The surface that the binder covers on this target, a PQQ-like domain-containing protein from Hymenobacter, is a mixed patch. Exposed tryptophans and other greasy side chains lie beside a few charged residues and stretches of open loop backbone. The binder is a 72-residue minibinder that meets this patch mainly with its second and third helices.

Target sequence: MISSERNKVLVDGSVFYQTRYHITQLLELAEMYLLVEVSPLGILYNDNVTAISPAGELLWKAQVLPSVSGAVDNPYMSVRETEGQLWASNWLGWAVQLDPANGHILQKVWTK

Starting binder sequence: QNFNFDFKSEEGRREILSFMRALLSGASSLEEKALIMQSIKAAARESFGPEEEEESISLNLQLFEVFFEAIQ

This is the structural model for those sequences.
């Protein structure tokens, strides 16, 4: 069973992977796990979506979403799988489709 | 704007989140909302030292959640 606690990913109660900051979401996909982190106040951390393999190896970190409305603090808040597509949303109302092979942005959509 | 809240107490956090919701509801653009968020984060950042990393992360999460709700 896979789960997360603070900055640790746990499999059967054992640490499987450890992130730099607190994990707020773990999304299980067919060939990877996606982790969303939140940094402390005052620390910019915009590539905060991390993909790890079923073996616990780093695959990629999501491409940084370009600055919106002049905001340099622009991390992702959530990830989801919809109709076979991988999507991530930031706190400013933008969503991006991510390439599961490398975490690059395929398209960007305004959701507000 | 200068925000004089106790960012570490339970009461102070409740007050800043309520205040933030009010400011966001009154803002007319996404740019104004983003500036409000950045201003609150800047003020709150001064209240936390390195040994208070988890409290800082916790508050950052709450601020993102309030903002996300406000732009729905």
């Amino acid at each position: 069973m896979i789960s997360s606690e603070r900055n640790k990913v746990l499999v059967d109660g054992s640490v499987f992977y450890q992130t730099r900051y607190h994990i707020t979401q773990l999304l299980e996909l067919a060939e990877m796990y996606l982790l969303v982190e939140v940094s402390p106040l005052g620390i910019l951390y915009n590539d905060n979506v991390t993909a790890i393999s079923p073996a616990g190896e780093l695959l990629w970190k999501a491409q940084v979403l370009p600055s919106v409305s002049g905001a340099v603090d622009n991390p992702y808040m959530s990830v989801r799988e919809t109709e076979g597509q991988l999507w991530a949303s930031n706190w400013l109302g933008w969503a991006v489709q991510l390439d599961p092979a490398n975490g690059h942005i395929l398209q960007k959509v305004w959701t507000k | 704007q200068n925000f004089n809240f106790d960012f570490k107490s339970e009461e102070g956090r409740r007050e800043i989140l309520s205040f933030m919701r009010a400011l966001l509801s009154g803002a007319s653009s996404l740019e104004e909302k983003a500036l409000i968020m950045q201003s609150i984060k800047a003020a709150a950042r001064e209240s936390f030292g390195p040994e208070e990393e988890e409290e800082s992360i916790s508050l950052n999460l709450q601020l993102f959640e309030v903002f996300f709700e406000a732009i729905q």

On the target, Trp91, Leu92, Trp110 and Lys112 form one end of the site, and Val38, Ser39, Pro40 and Leu41 form the other. Asp73, Pro75 and Met77 lie in the site too, while Arg6 and Arg20 add positive charge. Every structure and every verdict here is computed: a model's judgment of the predicted interface, not a laboratory assay, decides each outcome. Whether any of these designs really binds is unknown.

Each trial changes the working design, meaning the best one so far, and is compared with it.

### Trial 1: Ile71→Phe

Binder residue 71 sits near the end of helix 3, where Ile71 packs against the target's Lys112. The mutation puts an aromatic ring there.

It is predicted to leave the stability of the complex about unchanged, so the working design keeps Ile71. Phe71 reaches more of the target, touching Leu92, Gly93, Trp110 and Lys112, and its backbone hydrogen-bonds to Lys112. The contacts alone don't explain why this brings no gain.

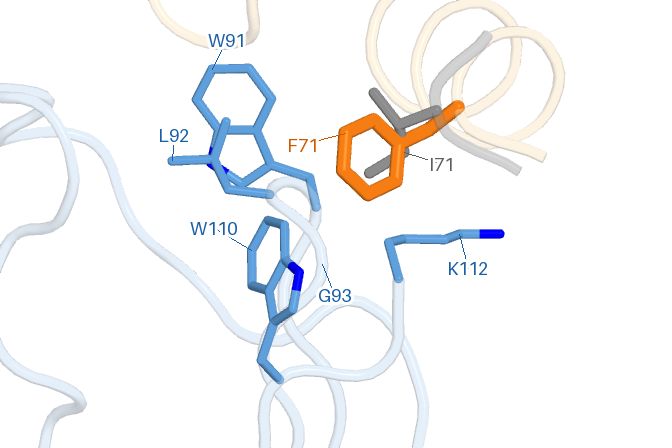
Close-up of Ile71→Phe, with the old side chain gray, the new one orange, and the target's Trp91, Leu92, Gly93, Trp110 and Lys112 blue. These views use one predicted model apiece and draw its polar contacts as dashes; the text follows the consensus of the predictions, so the two can differ.

### Trial 2: Phe64→Tyr/Phe67→Asp

Both residues are on helix 3. Phe64 packs on the target's Pro75, Met77 and Trp91, and Phe67 lies against Trp91 and Leu92. One mutation adds a hydroxyl to a ring; the other swaps a ring for a small negative charge.

Together they are predicted to strongly destabilize the complex, and the working design stands. The model gives no reliable placement for either new side chain. A likely reason is that Asp67 puts charge where an aromatic ring met a greasy surface, though this pair alone cannot separate the two effects.

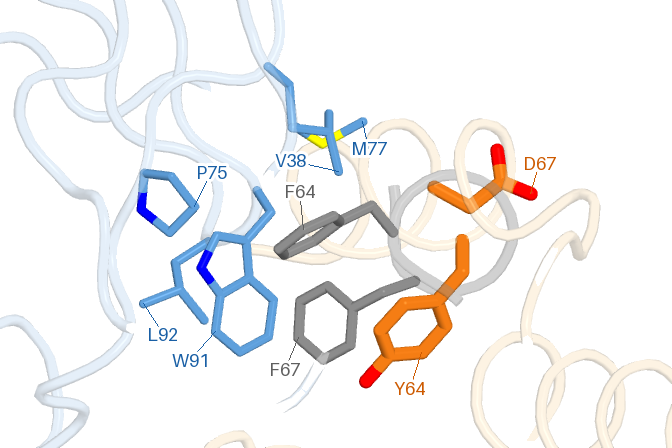
Close-up of Phe64→Tyr/Phe67→Asp, the variant laid onto the earlier design's pose, with the target's Val38, Pro75, Met77, Trp91 and Leu92.

### Trial 3: Glu53→Phe/Ile71→Gln

Glu53, early in helix 3, packs on the target's Pro40. Ile71, at the other end of the helix, rests on Lys112. The first mutation trades charge for an aromatic ring, the second trades grease for a polar amide.

The pair is predicted to be close to neutral for the complex, so neither is carried forward. Phe53 touches Tyr21 and Pro40, while the side chain of Gln71 hydrogen-bonds to the backbone of Leu92 and still packs on Lys112. Perhaps position 71, at the edge of the site, accepts both greasy and polar groups.

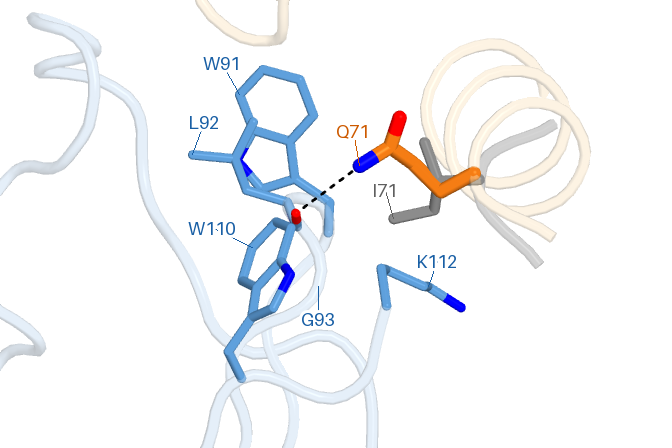
Close-up of Ile71→Gln, with the target's Trp91, Leu92, Gly93, Trp110 and Lys112.

### Trial 4: Ser56→Ile/Ile71→Tyr

Ser56, on helix 3, packs on the target's Pro40, and its side chain hydrogen-bonds to the backbone of Leu41. Ile71 again starts out against Lys112.

This combination is predicted to destabilize the complex by a large margin, and the working design is kept. Neither new side chain is placed with confidence. Isoleucine has no polar group to replace serine's hydrogen bond, which may be part of the cost, but Tyr71 was changed at the same time.

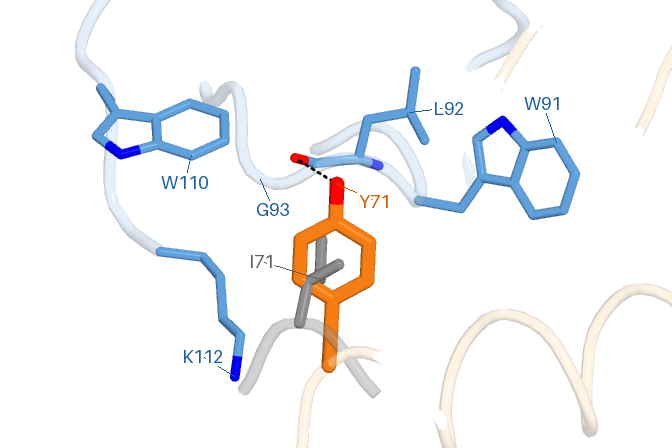
Close-up of Ile71→Tyr, with the target's Trp91, Leu92, Gly93, Trp110 and Lys112.

### Trial 5: Gln38→Met/Glu54→Lys

Gln38, on helix 2, packs on the target's Ala71. Glu54, on helix 3, forms a salt bridge with Arg6. The mutations make the first residue greasier and reverse the charge of the second.

The working design survives, because the double mutant is predicted to destabilize the complex. The model is unsure of both new contacts. Lys54 would bring positive charge towards a positive arginine, a plausible source of the loss, although the share due to Met38 is unknown.

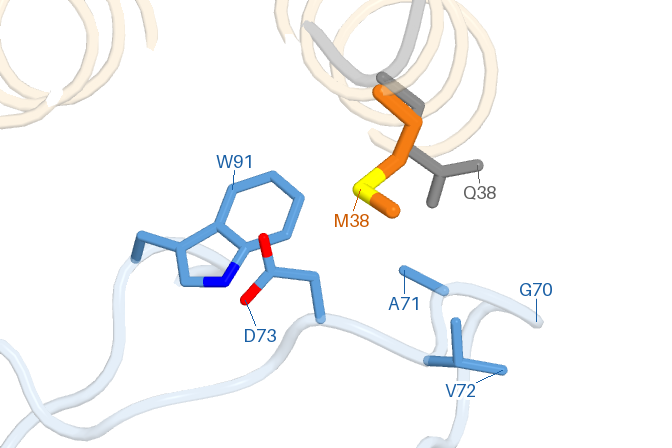
Close-up of Gln38→Met, with the target's Gly70, Ala71, Val72, Asp73 and Trp91.

### Trial 6: Ala44→Asn/Leu61→Val

Ala44, on helix 2, only grazes the target's Leu41. Leu61, on helix 3, packs on Thr24. One mutation adds a polar amide, and the other shortens a greasy side chain.

Relative to the working design, the pair is predicted to destabilize the complex, and it is dropped. No dependable pose emerges for either residue. Valine's smaller size may leave Thr24 less well covered, but the two effects are not separated.

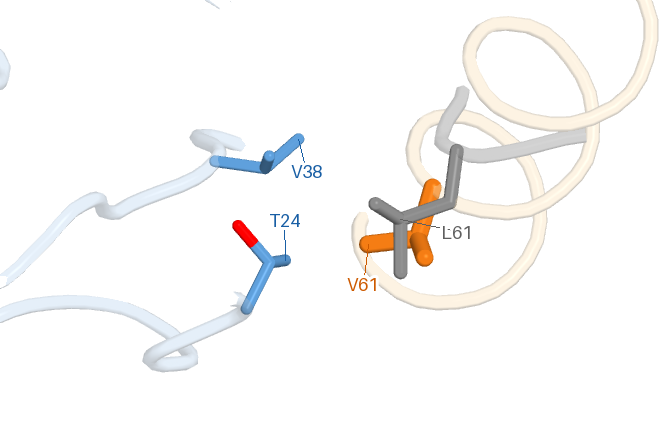
Close-up of Leu61→Val, with the target's Thr24 and Val38.

### Trial 7: Ala34→Val/Asn60→Met

Ala34, on helix 2, makes only slight contact with the target's Trp91 and Leu92. Asn60, on helix 3, packs on Val38 and Leu41, and its side chain hydrogen-bonds to the backbone of Ser39.

The complex is predicted to be destabilized, so both original residues stay. The new contacts cannot be read with confidence. Methionine can fill greasy space but lacks asparagine's amide, so a lost hydrogen bond is one possible reason; the bulkier Val34 may also contribute.

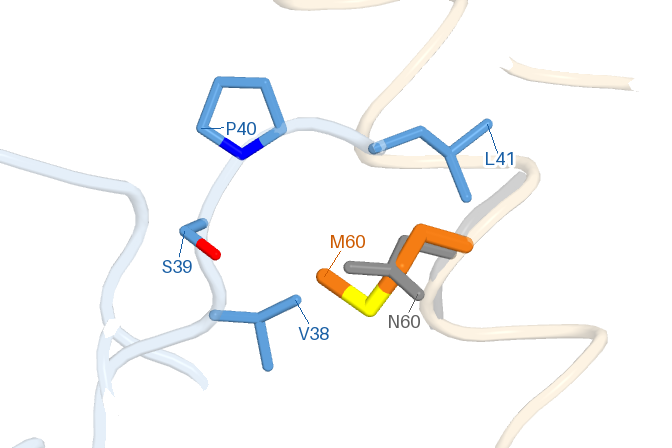
Close-up of Asn60→Met, the variant laid onto the earlier design's pose, with the target's Val38, Ser39, Pro40 and Leu41.

### Trial 8: Asn60→Asp

Here position 60 changes alone. Asn60 still packs on the target's Val38 and Leu41 and hydrogen-bonds to the backbone of Ser39. Aspartate is nearly the same size but carries a negative charge.

Even this small change is predicted to destabilize the complex, and Asn60 remains. The model offers no firm pose for Asp60. Because size hardly changes, the likely problem is the swap of a neutral amide for a charged group.

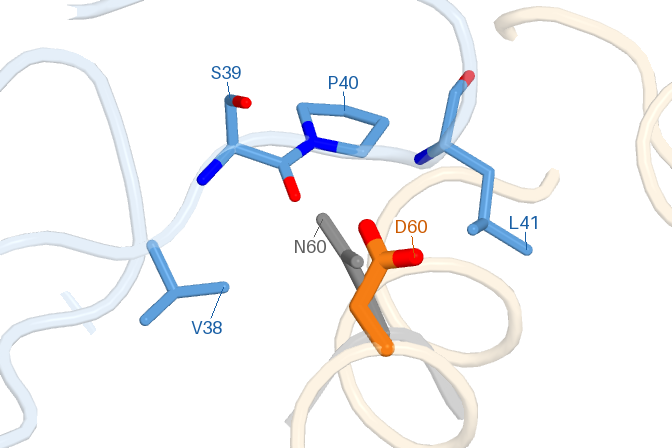
Close-up of Asn60→Asp, the variant laid onto the earlier design's pose, with the target's Val38, Ser39, Pro40 and Leu41.

### Trial 9: Phe64→Tyr

This mutation from trial 2 now appears without its partner. Phe64 packs on the target's Pro75, Met77 and Trp91.

Alone, it is predicted to strongly stabilize the complex, and Tyr64 enters the working design. The new side chain keeps all three contacts, packs on Asp73 and hydrogen-bonds to it. Leu30 also gains contact with Ser69, and Phe68 with Trp91, while the backbone of Phe68 hydrogen-bonds to Lys112. The likely benefit is a polar group added without giving up the ring. The comparison also points to Asp67 as the damaging part of trial 2.

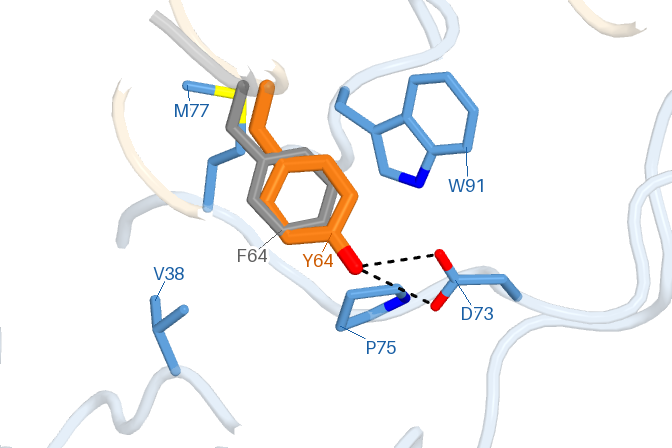
Close-up of Phe64→Tyr, with the target's Val38, Asp73, Pro75, Met77 and Trp91.

### Trial 10: Arg45→Ile/Asn60→Leu

Arg45, on helix 2, packs on the target's Leu41 and Gly42. Asn60 holds the backbone of Ser39 and packs on Val38 and Leu41. Both mutations replace polar side chains with greasy ones.

The pair is predicted to be strongly destabilizing, and the working design, now with Tyr64, is unchanged. Neither replacement has a trustworthy pose. Leucine, like methionine before it, cannot supply the amide's hydrogen bond, but Ile45 shares the blame to an unknown degree.

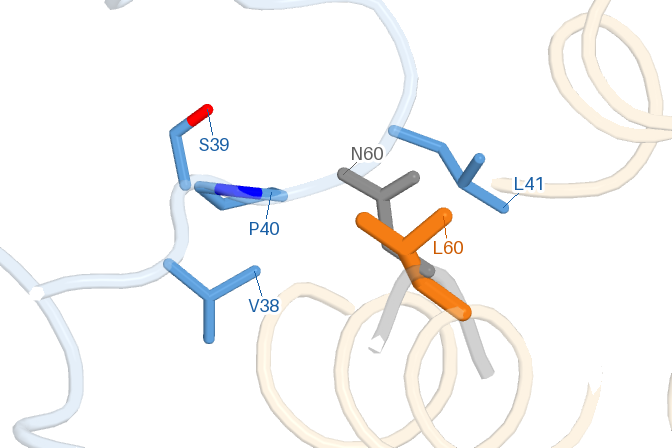
Close-up of Asn60→Leu, with the target's Val38, Ser39, Pro40 and Leu41.

### Trial 11: Tyr64→Arg

Tyr64 packs on the target's Asp73, Pro75, Met77 and Trp91 and hydrogen-bonds to Asp73. Arginine replaces the ring with a long, positively charged chain.

The mutation is predicted to destabilize the complex, so Tyr64 stays. Arg64 still touches Pro75 and Trp91 but loses Met77 and Asp73, and elsewhere Ile57 loses Tyr21. The probable cost is the aromatic ring, which suits this greasy pocket better than a charged chain.

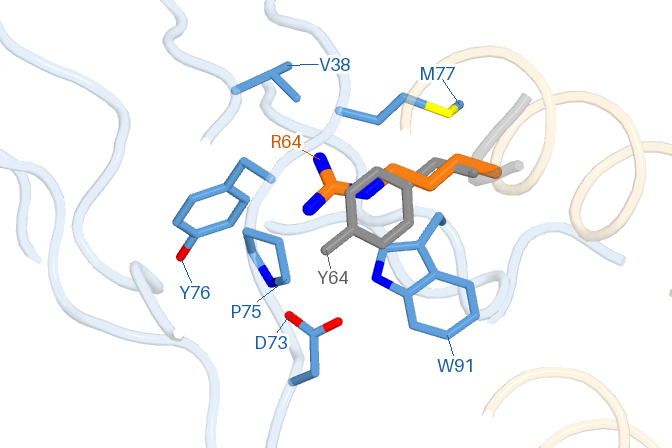
Close-up of Tyr64→Arg, with the target's Val38, Asp73, Pro75, Tyr76, Met77 and Trp91.

### Trial 12: Phe48→Trp/Ser56→Gln

Phe48, in the loop between helices 2 and 3, packs on the target's Leu41. Ser56 packs on Pro40 and hydrogen-bonds to the backbone of Leu41. Both mutations add size.

They are predicted to destabilize the complex together, and neither is retained. Trp48 still packs on Leu41, and Gln56 touches Pro40 and Leu41 but loses serine's hydrogen bond. Leu30 and Leu59 also lose contacts, with Ser69 and Leu41. The extra bulk may disturb a close fit, though which mutation matters more is unclear.

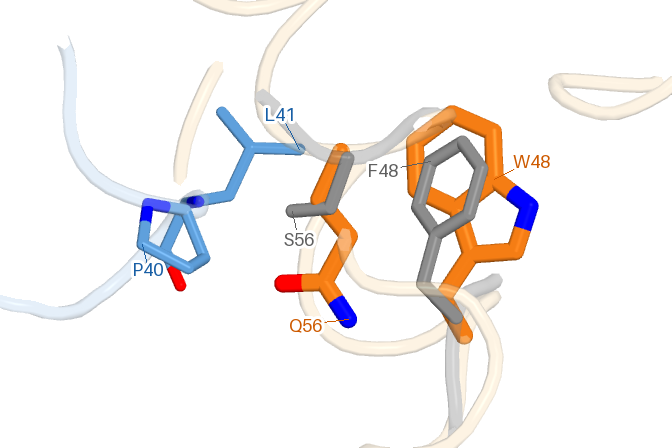
Close-up of Phe48→Trp/Ser56→Gln, with the target's Pro40 and Leu41.

### Trial 13: Lys41→Met/Tyr64→Arg

Lys41, on helix 2, packs on the target's Leu41 and forms a salt bridge with Asp73. Tyr64 also meets Asp73, besides packing on Pro75, Met77 and Trp91. The pair removes one positive charge and introduces another nearby.

It is predicted to destabilize the complex, leaving the working design in place. Met41 keeps only Leu41. Arg64 now forms a salt bridge with Asp73 and packs on Pro75 and Trp91, but Met77 is lost, as are Ile57's contact with Tyr21 and Gln72's with Lys112. Moving the charge apparently doesn't make up for losing the tyrosine ring.

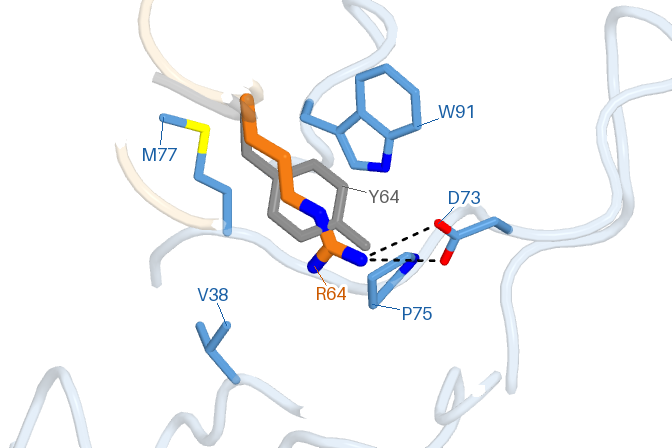
Close-up of Tyr64→Arg in the double mutant, with the target's Val38, Asp73, Pro75, Met77 and Trp91.

### Trial 14: Phe48→Arg

The loop residue Phe48 packs on the target's Leu41. This time it changes alone, from an aromatic ring to a charged chain.

The prediction is a destabilized complex, and Phe48 is kept. Arg48 has no lasting contact with the target. Phe7 and Ala44 newly touch Leu41, and Lys41 packs on Asp73, but Leu30 loses Ser69, Arg45 loses Leu41 and Ile57 loses Ser39. A charged side chain is probably a poor match for greasy Leu41.

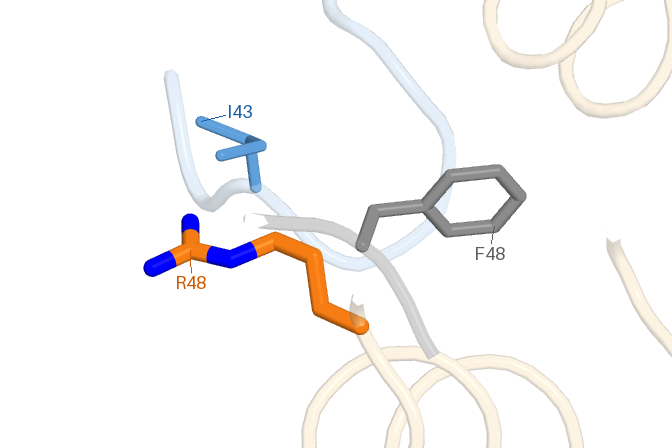
Close-up of Phe48→Arg, the old binder laid onto the new pose, with the target's Ile43.

### Trial 15: Lys41→Met

Lys41 changes here on its own. It packs on the target's Leu41 and pairs its charge with Asp73, while methionine is greasy and uncharged.

The mutation is predicted to destabilize the complex severely, so the lysine stays. Met41 still packs on Leu41, but the salt bridge is gone. Leu30 loses Ser69, Tyr64 stops packing on Asp73, and a backbone hydrogen bond to Lys112 passes from Phe68 to Ile71. Leaving Asp73 without its positive partner is the likely main cost.

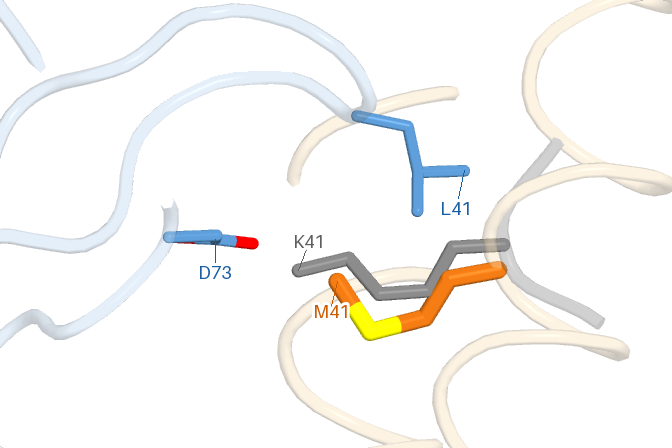
Close-up of Lys41→Met, with the target's Leu41 and Asp73.

### Trial 16: Leu30→Phe/Arg45→Ala

Both residues are on helix 2. Leu30 packs on the target's Ser69 and Trp110, and Arg45 on Leu41 and Gly42. One mutation enlarges a greasy side chain, and the other trims a long charged one.

Together they are predicted to stabilize the complex, and both join the working design. Phe30 packs on Leu92, Gly93, Trp110 and Lys112, while Ala45 keeps Leu41. Glu53 gains a salt bridge with Arg20, Gln38 reaches Trp91, and Leu63 reaches Leu41. Some contacts go, including Tyr64's hydrogen bond to Asp73. Phe30's broader greasy contact may help, but the pair doesn't show how the credit divides.

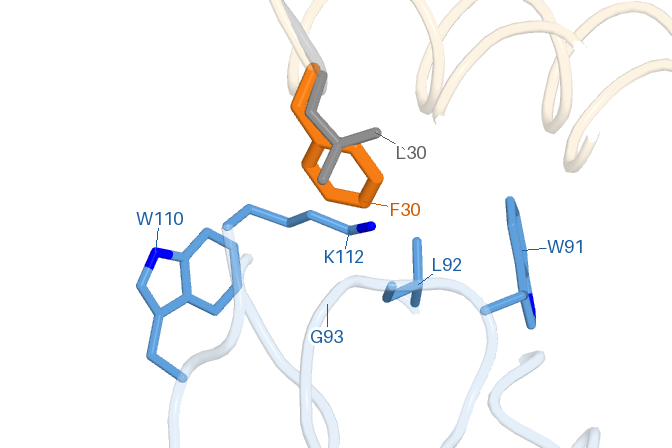
Close-up of Leu30→Phe, the old binder laid onto the new pose, with the target's Trp91, Leu92, Gly93, Trp110 and Lys112.

### Trial 17: Leu61→Phe

In the updated working design, Leu61 on helix 3 packs on the target's Val38. The mutation gives it a larger, aromatic side chain.

It is predicted to destabilize the complex, and Leu61 is retained. Phe61 touches both Thr24 and Val38, yet Glu53 loses its salt bridge with Arg20 and Leu63 its contact with Leu41. The larger ring may fit only at its neighbours' expense.

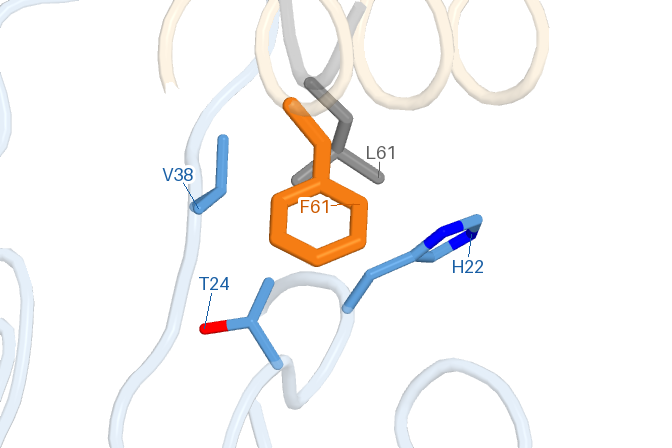
Close-up of Leu61→Phe, with the target's His22, Thr24 and Val38.

### Trial 18: Lys41→Arg/Ser56→Gln

Lys41 packs on the target's Leu41 and Trp91 and forms a salt bridge with Asp73. Ser56 packs on Pro40 and hydrogen-bonds to the backbone of Leu41. The first mutation keeps the positive charge on a bulkier group, and the second lengthens a short polar side chain.

The pair is predicted to strongly destabilize the complex, and the working design stands. Arg41 keeps the salt bridge but loses Trp91. Gln56 packs on Pro40 and Leu41 and keeps a hydrogen bond to Leu41's backbone. Glu53 loses Arg20, Leu63 loses Leu41 and Phe68 loses Trp91. Added bulk at two snug positions is a possible cause, but the two are not separated.

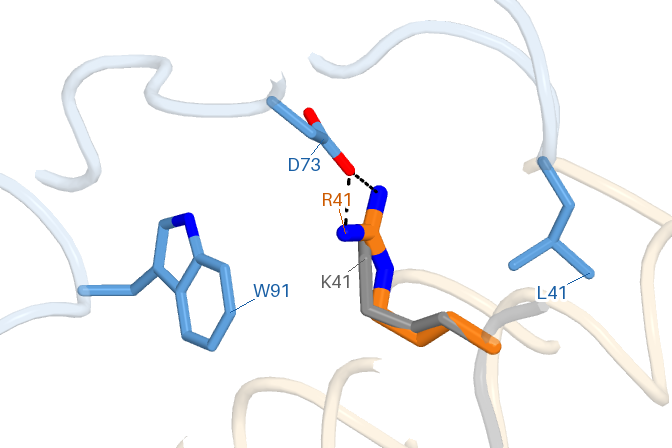
Close-up of Lys41→Arg, with the target's Leu41, Asp73 and Trp91.

### The best design

The best design overall is the one from trial 16. It differs from the start by Leu30→Phe, Arg45→Ala and Phe64→Tyr, and its complex is predicted to be far more stable than the starting one.

Final binder sequence: QNFNFDFKSEEGRREILSFMRALLSGASSFEEKALIMQSIKAAAAESFGPEEEEESISLNLQLYEVFFEAIQ

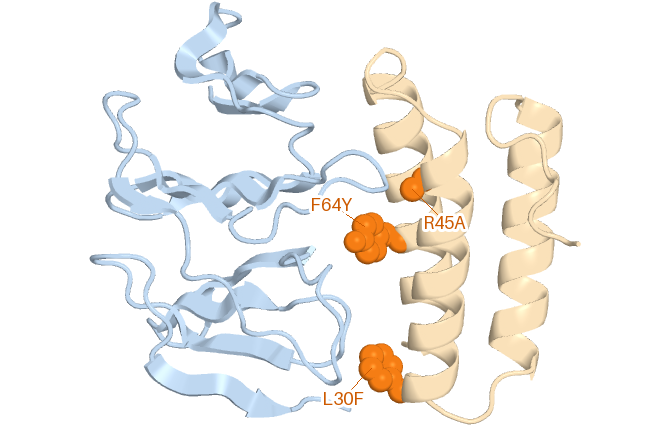
The whole final complex, with the target pale blue, the binder pale orange, and the side chains that differ from the start shown as orange spheres.

### What this target wants from a binder

The predictions favor aromatic side chains on the binder facing the target's Trp91 and Met77. At position 64, phenylalanine serves, tyrosine is better and arginine is worse. Position 67 should stay aromatic, since aspartate appears very costly there. Phenylalanine at position 30 looks useful near Trp110 and Leu92, but it was tried only together with Ala45.

Position 41 needs a positive charge facing Asp73. Methionine fails there alone, and charge may not be enough, since arginine fares badly too, though only alongside Gln56.

Near Val38 to Leu41, the predictions favor a close, specific fit. Asn60 is best kept: aspartate fails alone, and methionine and leucine appear only in losing pairs. Ser56 also looks worth keeping, although its replacements were never tested alone. Phe48 should remain greasy, as arginine is unfavorable there. Leu61 seems the right size: phenylalanine is worse, and valine belongs to a losing pair. An acidic residue at 54 suits Arg6, with the doubt that its reversal to lysine came with another mutation.

Position 71 is more forgiving. Phenylalanine is neutral there, and glutamine is neutral in a pair.

What to avoid is charge against the greasy surface, loss of the polar groups that hold Asp73 and the loop backbone, and bulk where the fit is already close. A new contact is no guarantee of a gain, because it can cost others nearby.